User: The target is an EfeO-type cupredoxin-like domain-containing protein from Thalassospira.

Target sequence: MTKFLAVISVLLASAVFSTASHAADTKTIDLVIKDHKFTPAEITIPADTPVILQVKNADAAVEEFDSHDLRREKIIAPGMTAKIKLGPLSAGDYSFMGEFHASTAKGVVHVE

Starting minibinder: SPALARFLREAAREFAQAVLNAVIEALDGDPAKDVMEDDFGPRDDDDSPEARFERIMEDLGNLVGDRIRKKAAQ

Backbone model:
Amino acid sequence: MTKFLAVISVLLASAVFSTASHAADTKTIDLVIKDHKFTPAEITIPADTPVILQVKNADAAVEEFDSHDLRREKIIAPGMTAKIKLGPLSAGDYSFMGEFHASTAKGVVHVE
Amino acid sequence: SPALARFLREAAREFAQAVLNAVIEALDGDPAKDVMEDDFGPRDDDDSPEARFERIMEDLGNLVGDRIRKKAAQ
């Protein structure tokens, strides 16, 4: 009994270690800037979970992903894609905008 | 002031666009199919118009420099 439980624990630890190597694939969510708007403008992610936003600027105009709530700020040249890491976040709503077209380029991350 | 903030934002946008257009044309007309990795830490808490302008200029310089270096390596 005891030796069997120890073997199971080692196997579980090994499996977790192996899946940790594959779990380096952080969930990725795609956003597109087109016509000075984010698509989608609203996304939902689980709380306490790291996520990568891939933000493609499909416009000919330069844009800046800007968020005080997410503490992120990055210029995105026309045609460029930026990977923006969102660390584990507490539940809540986190707004973001396009600094150079703030009246139209707006969005929110719902963390649940 | 709101007028200063708007002026600096619009100036930063126009300058960034002009620099990127010039760099893209000089470097082969297609600025980036490259995905930029997370090379940027958390944003500074200073939201003054001057601080925002300075951060935009720094980020623009880094983006242009990275594009030049990648082109030179290819």

All structures here are modelled, so every effect on binding is a prediction rather than a measurement.

Is complex formation favoured or disfavoured by the binder mutation Glu37Trp?

Advisor: Strongly disfavoured, in the prediction. Glu37, on the binder's strand, only grazes the target's Lys83, yet with tryptophan the binder cannot be placed reliably. A bulky ring may suit this spot beside a lysine less well than an acid does.

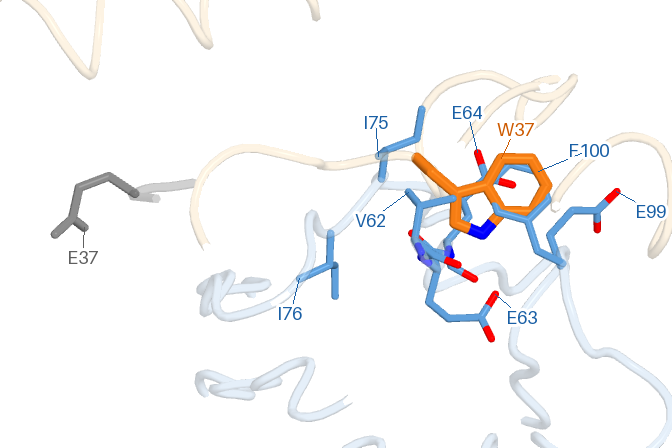
Glu37Trp overlaid on the baseline pose, with the old side chain gray, the new one orange and target residues, including Val62, Glu64 and Phe100, blue. Throughout, dashed lines are the polar contacts of just the one model drawn; some don't hold up in repeat predictions, and the text doesn't count them.

User: Does Leu63Phe improve binding?

Advisor: No, it makes predicted binding much worse. Leu63, in the binder's second helix, rests against the target's Met80, and the variant has no dependable binding mode. The rigid ring may be too large here.

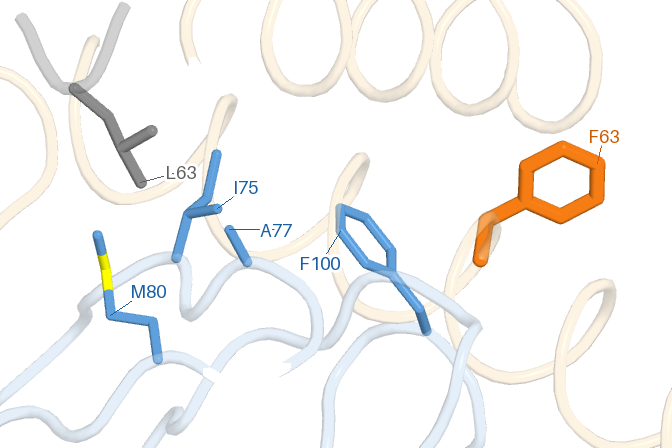
Leu63Phe overlaid on the baseline pose, with target Ile75, Ala77 and Met80.

User: Does Asp34Pro strengthen the binder's hold?

Advisor: No, the modelled hold gets weaker. Asp34, on the binder's strand, brushes target Met80 and Thr81, and with proline the docking becomes uncertain. Proline lacks a backbone NH, which probably hinders pairing with the target's strand.

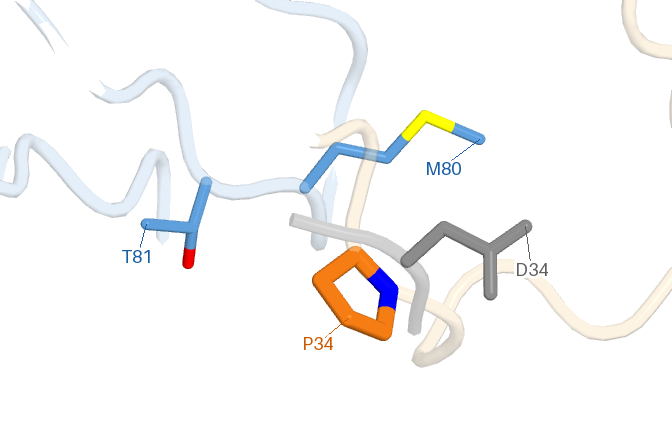
Asp34Pro beside target Met80 and Thr81.

User: After Asp59Tyr, does binding go down?

Advisor: Yes, predicted binding drops sharply, and no trustworthy arrangement emerges. Although close to the target's like-charged Glu64, Asp59 in the binder's second helix forms a salt bridge with target Lys74 and a hydrogen bond to the backbone of Ile75. Tyrosine loses the charge and probably cannot fit the same space.

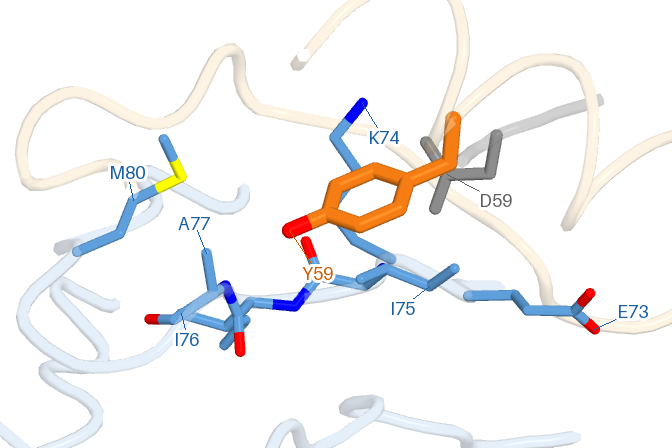
Asp59Tyr overlaid on the baseline pose, with target Glu73, Lys74 and Ile75.

User: Does Arg67Ile make this a weaker binder?

Advisor: Not weaker; it is predicted to be much stronger, and it becomes the baseline. Neither residue at this second-helix position touches the target steadily, and binder Arg55 stops packing against target Glu73, so the contacts do not explain the gain.

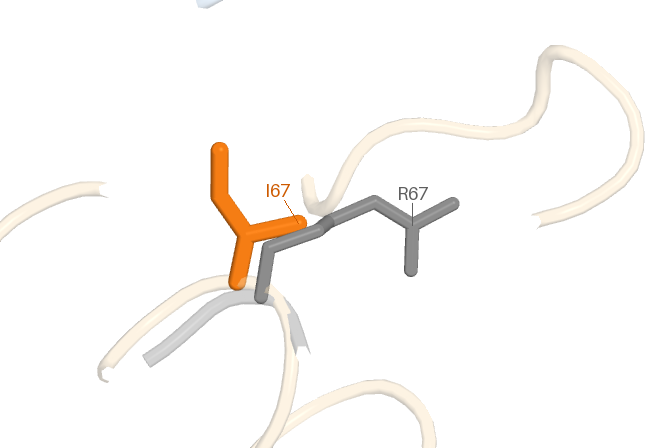
Arg67Ile, with no target residue near enough to draw.

User: Is complex formation favoured or disfavoured by Asp45Glu?

Advisor: Neither; predicted formation is about the same, so the baseline stays. Asp45, in the binder's loop, makes a salt bridge with target Arg71, which the longer glutamate hardly touches. That bridge seems to contribute little.

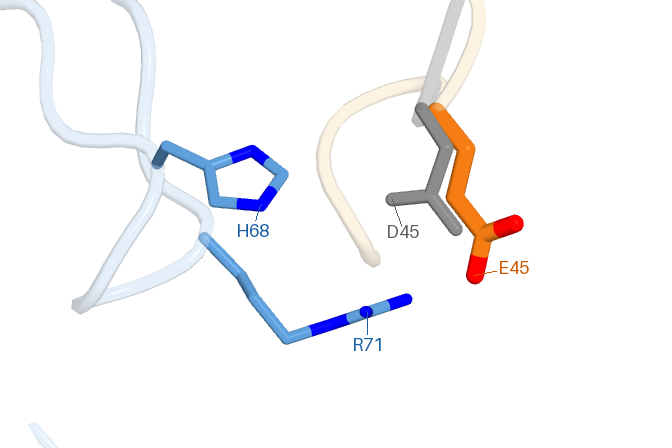
Asp45Glu with target His68 and Arg71.

User: Does Asp34Met improve binding?

Advisor: Yes, computed binding improves, and the mutation joins the baseline. Where aspartate made only glancing contact, methionine lies against target Met80 and forms a backbone hydrogen bond with Thr81. Binder Ile24 and Pro31 also gain contacts with target Met80 and Gly79, respectively. A nonpolar residue comfortable in a strand plausibly extends the pairing while helping to bury Met80.

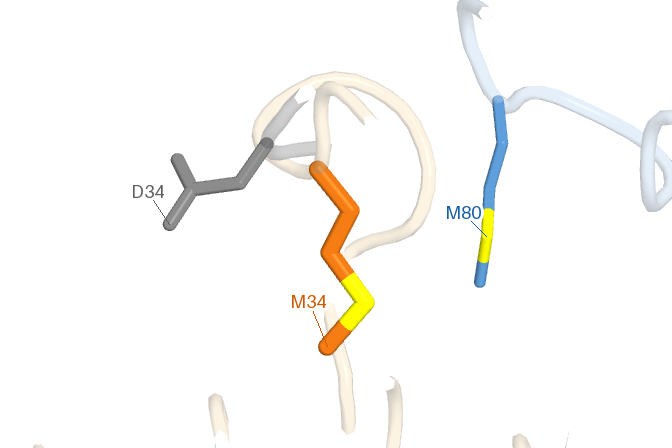
Asp34Met beside target Met80.

User: Does Met36Phe + Pro42Glu strengthen the hold?

Advisor: No, predicted binding stays roughly where it was, and neither mutation is kept. On the binder's strand, Phe36 retains methionine's backbone hydrogen bonds to target Thr81 and Lys83 and adds contact with Met80. In the binder's loop, Pro42 skims target Arg71 and Arg72, whereas Glu42 forms a salt bridge with Arg71. Binder Asp47 also gains a hydrogen bond to target His68, so extra contacts need not bring a net benefit.

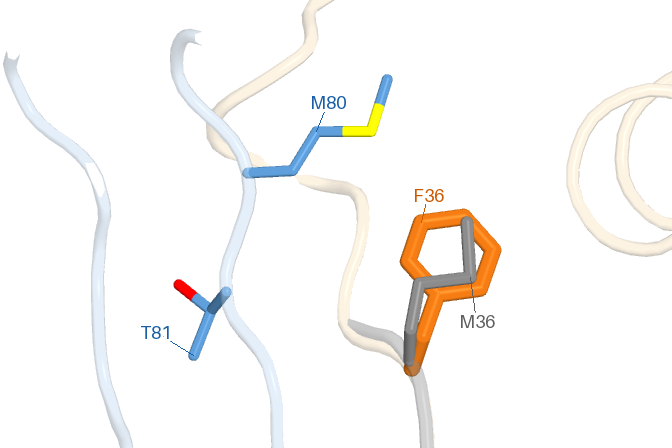
Met36Phe with target Met80 and Thr81.

User: After Ile56Val + Leu63Met, does binding go down?

Advisor: Yes, it goes down in the prediction. In the binder's second helix, Ile56 meets target Glu64 and Phe100, while the smaller valine meets Ile75 instead. Binder Met63 keeps leucine's current contact with target Ile75 and adds Ala77. Losing the Phe100 contact may be the cost, but the two mutations' effects cannot be separated.

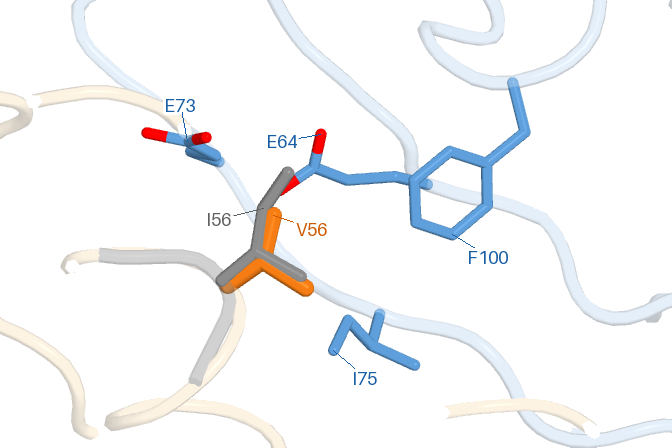
Ile56Val with target Glu64, Glu73, Ile75 and Phe100.

User: Does Leu60Ala make this a weaker binder?

Advisor: Yes, a far weaker one as modelled, with no reliable placement. Leu60, in the second helix, scarcely reaches target Ile75, so direct contact explains little. The leucine may instead support the binder's own core.

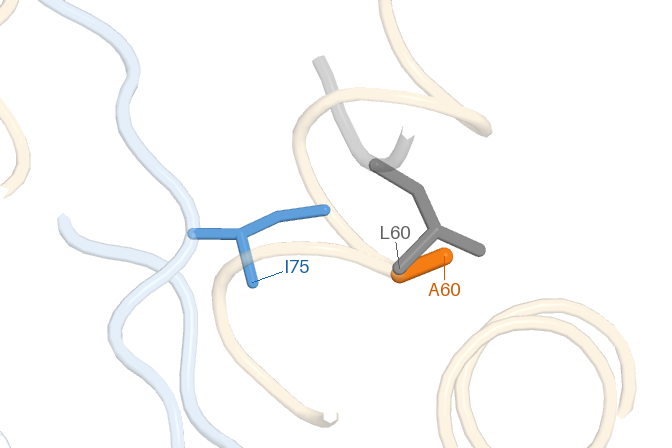
Leu60Ala overlaid on the baseline pose, with target Ile75.

User: Is complex formation favoured or disfavoured by Arg52Tyr?

Advisor: It is predicted to be heavily disfavoured. From the binder's second helix, Arg52 makes salt bridges with target Asp66 and Glu99. Tyrosine offers this acidic patch no positive charge, which may be why the variant finds no convincing fit.

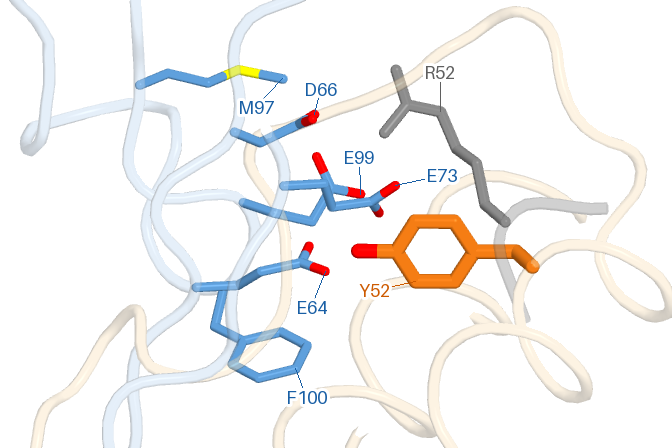
Arg52Tyr overlaid on the baseline pose, with target Asp66, Glu99 and Phe100.

User: Does Arg43Leu improve binding?

Advisor: No, it makes computed binding worse. Arg43, in the binder's loop, forms salt bridges with target Asp66 and Glu73, lies along His68 and Arg71 to Glu73, and shares a backbone hydrogen bond with Arg71. Leucine keeps only the packing against Arg71, so the loop appears to lose a polar anchor.

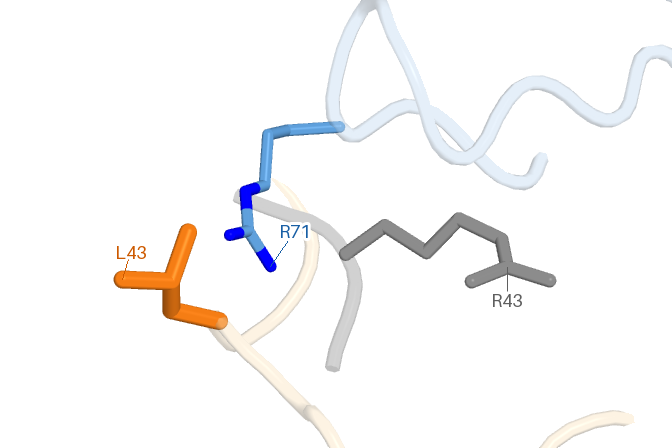
Arg43Leu beside target Arg71, with the baseline binder overlaid on the variant's pose.

User: Does Met36Pro strengthen the hold?

Advisor: No, binding is expected to weaken. Proline touches target Met80 but loses the backbone hydrogen bonds to Thr81 and Lys83, and binder Leu20, Ile24 and Pro31 lose contacts too. Since phenylalanine keeps those bonds and is tolerated in its double variant, the backbone seems to matter most here.

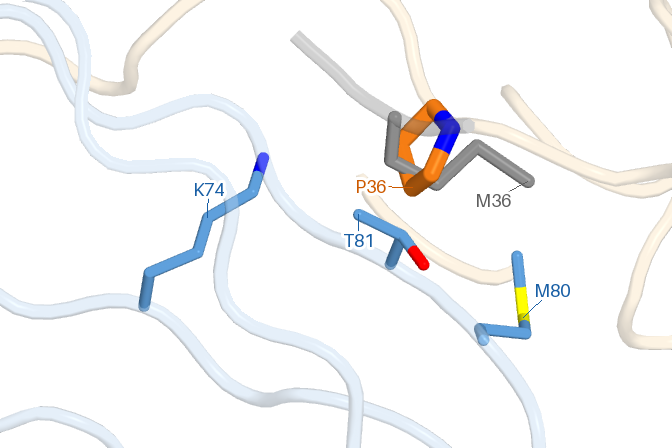
Met36Pro with target Lys74, Met80 and Thr81.

User: After Ala16Leu, does binding go down?

Advisor: Yes, modelled binding falls. Ala16, in the binder's first helix, sits against target Val62, and leucine also reaches Ile75 and Phe100. However, binder Ile56 and Asp59 stop packing against target Phe100 and Lys74, respectively, suggesting that the added bulk crowds the second helix.

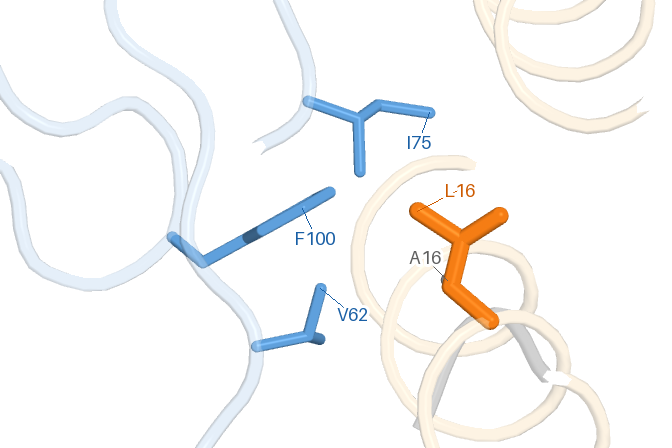
Ala16Leu with target Val62, Ile75 and Phe100.

User: Does Pro42Tyr make this a weaker binder?

Advisor: Yes, much weaker by prediction. The loop proline only skims target Arg71 and Arg72, yet tyrosine leaves the binder's position unresolved. Glutamate is tolerated here alongside Met36Phe, so the large ring is a likelier cause than the loss of proline.

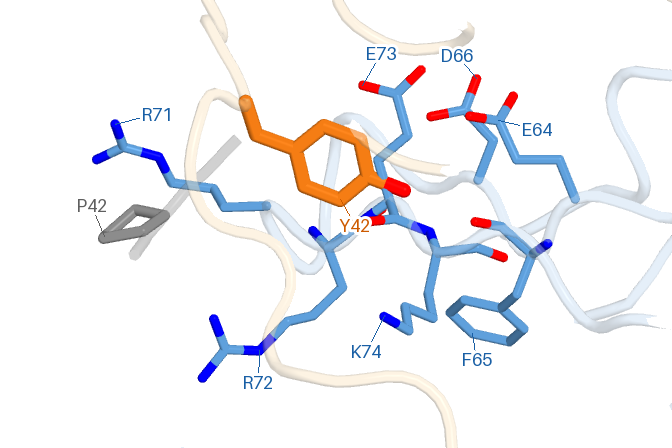
Pro42Tyr overlaid on the baseline pose, with target Arg71, Arg72 and Glu73.

User: Is complex formation favoured or disfavoured by Pro42Asp?

Advisor: Neither; computed formation is essentially unaffected, and the baseline keeps proline. Aspartate turns faint contacts into salt bridges with target Arg71 and Arg72. Their benefit may be offset by the cost of shedding water or by a looser loop.

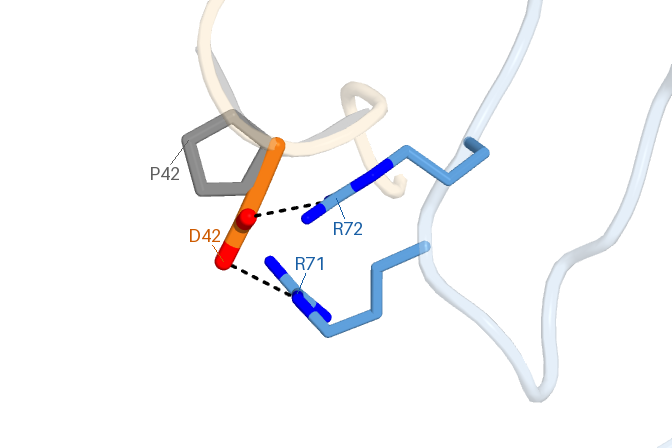
Pro42Asp with target Arg71 and Arg72.

User: Does Asn21Leu improve binding?

Advisor: No, it is roughly neutral in the prediction and is not kept. In the binder's first helix, leucine settles against target Pro78, which asparagine only grazed. Binder Leu20 loses its own contact with that proline, so one contact seems to replace another.

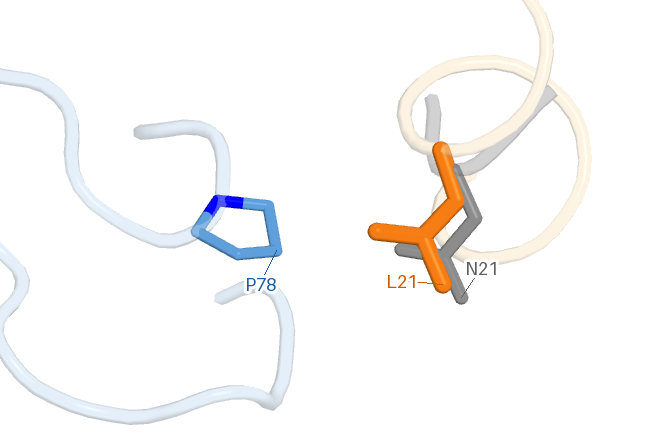
Asn21Leu beside target Pro78.

User: Does Gln17Phe + Met34Phe strengthen the hold?

Advisor: No, predicted binding gets far weaker. In the binder's first helix, Phe17 still meets target Ala61 and Val62 and adds Pro78, but loses glutamine's hydrogen bonds to the backbone of Ala60 and Val62. Binder Leu20 also parts from target Val62 and Pro78. Binder Phe34 keeps methionine's contacts, so position 17 is the likelier cause, though neither mutation is tested alone.

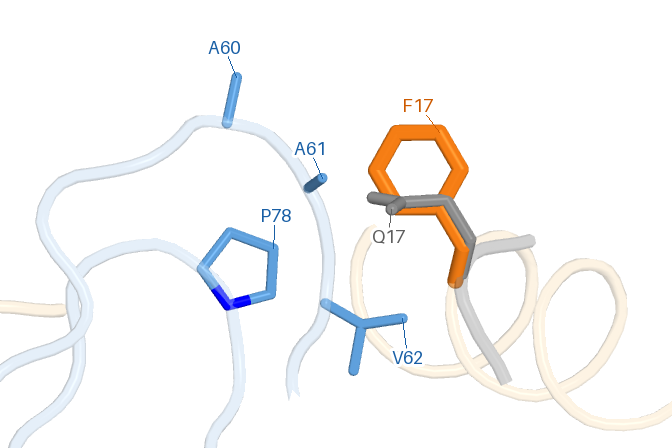
Gln17Phe with target Ala60, Ala61, Val62 and Pro78.

User: After Gly29Ile + Asp44Gly, does binding go down?

Advisor: No, predicted binding goes up instead, and both loop mutations enter the baseline. Binder Ile29 lightly touches target Met80, where glycine had no steady contact, and position 44 has none before or after. Elsewhere, binder Arg9 gains a salt bridge with target Glu99 and binder Phe40 meets target Lys74, while binder Pro31 leaves Met80. The loops may settle differently, but neither mutation can be credited alone.

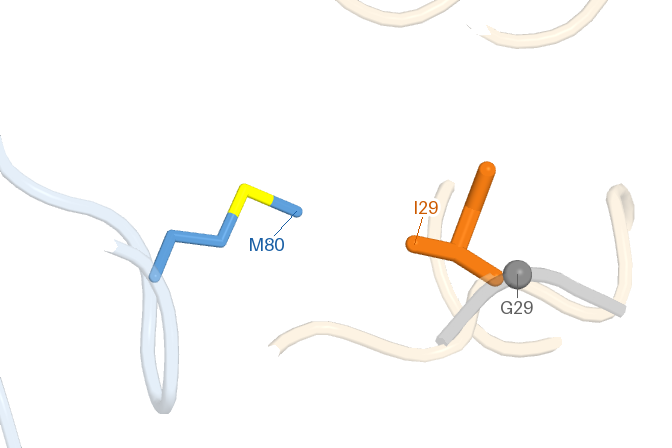
Gly29Ile beside target Met80.

User: Which design is best overall?

Advisor: The one carrying Gly29Ile + Asp34Met + Asp44Gly + Arg67Ile. It is predicted to bind far better than the start, with a confidently modelled interface in which binder Ile67 now rests on target Met80.

Its sequence: SPALARFLREAAREFAQAVLNAVIEALDIDPAKMVMEDDFGPRGDDDSPEARFERIMEDLGNLVGDIIRKKAAQ

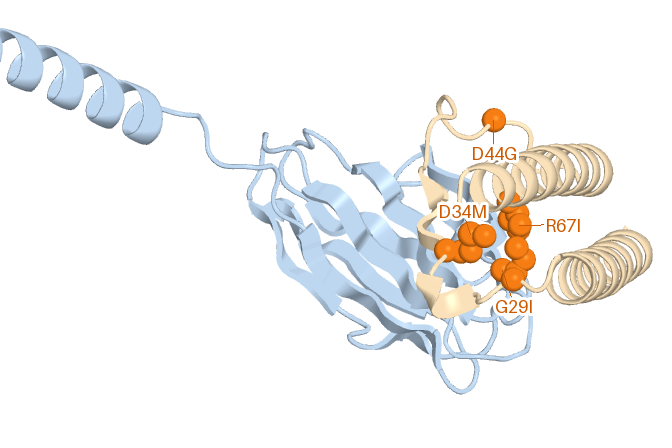
The whole final complex, with the target pale blue, the binder pale orange and side chains that differ from the start as orange spheres.

User: What does this target want from a binder?

Advisor: The predictions favour a binder strand that pairs with the backbone of target Thr81 and Lys83, using nonpolar, strand-compatible residues at 34 and 36. They also favour nonpolar cover over target Val62, Ile75, Met80 and Phe100, supplied by binder Leu20, Ile24, Met34, Ile56, Leu63 and Ile67, with a small residue at 16 and leucine retained at 60.

The preferred polar anchors are binder Arg43 and Arg52 against the target's acidic patch of Asp66, Glu73 and Glu99, binder Asp59 at the backbone of target Ile75, and probably binder Gln17 at the backbone of target Ala60 and Val62.

The predictions argue against removing those anchors, putting proline at binder position 34 or 36, or placing large aromatic rings at 37, 42 or 63. Extra salt bridges to target Arg71 and Arg72 bring no clear predicted gain.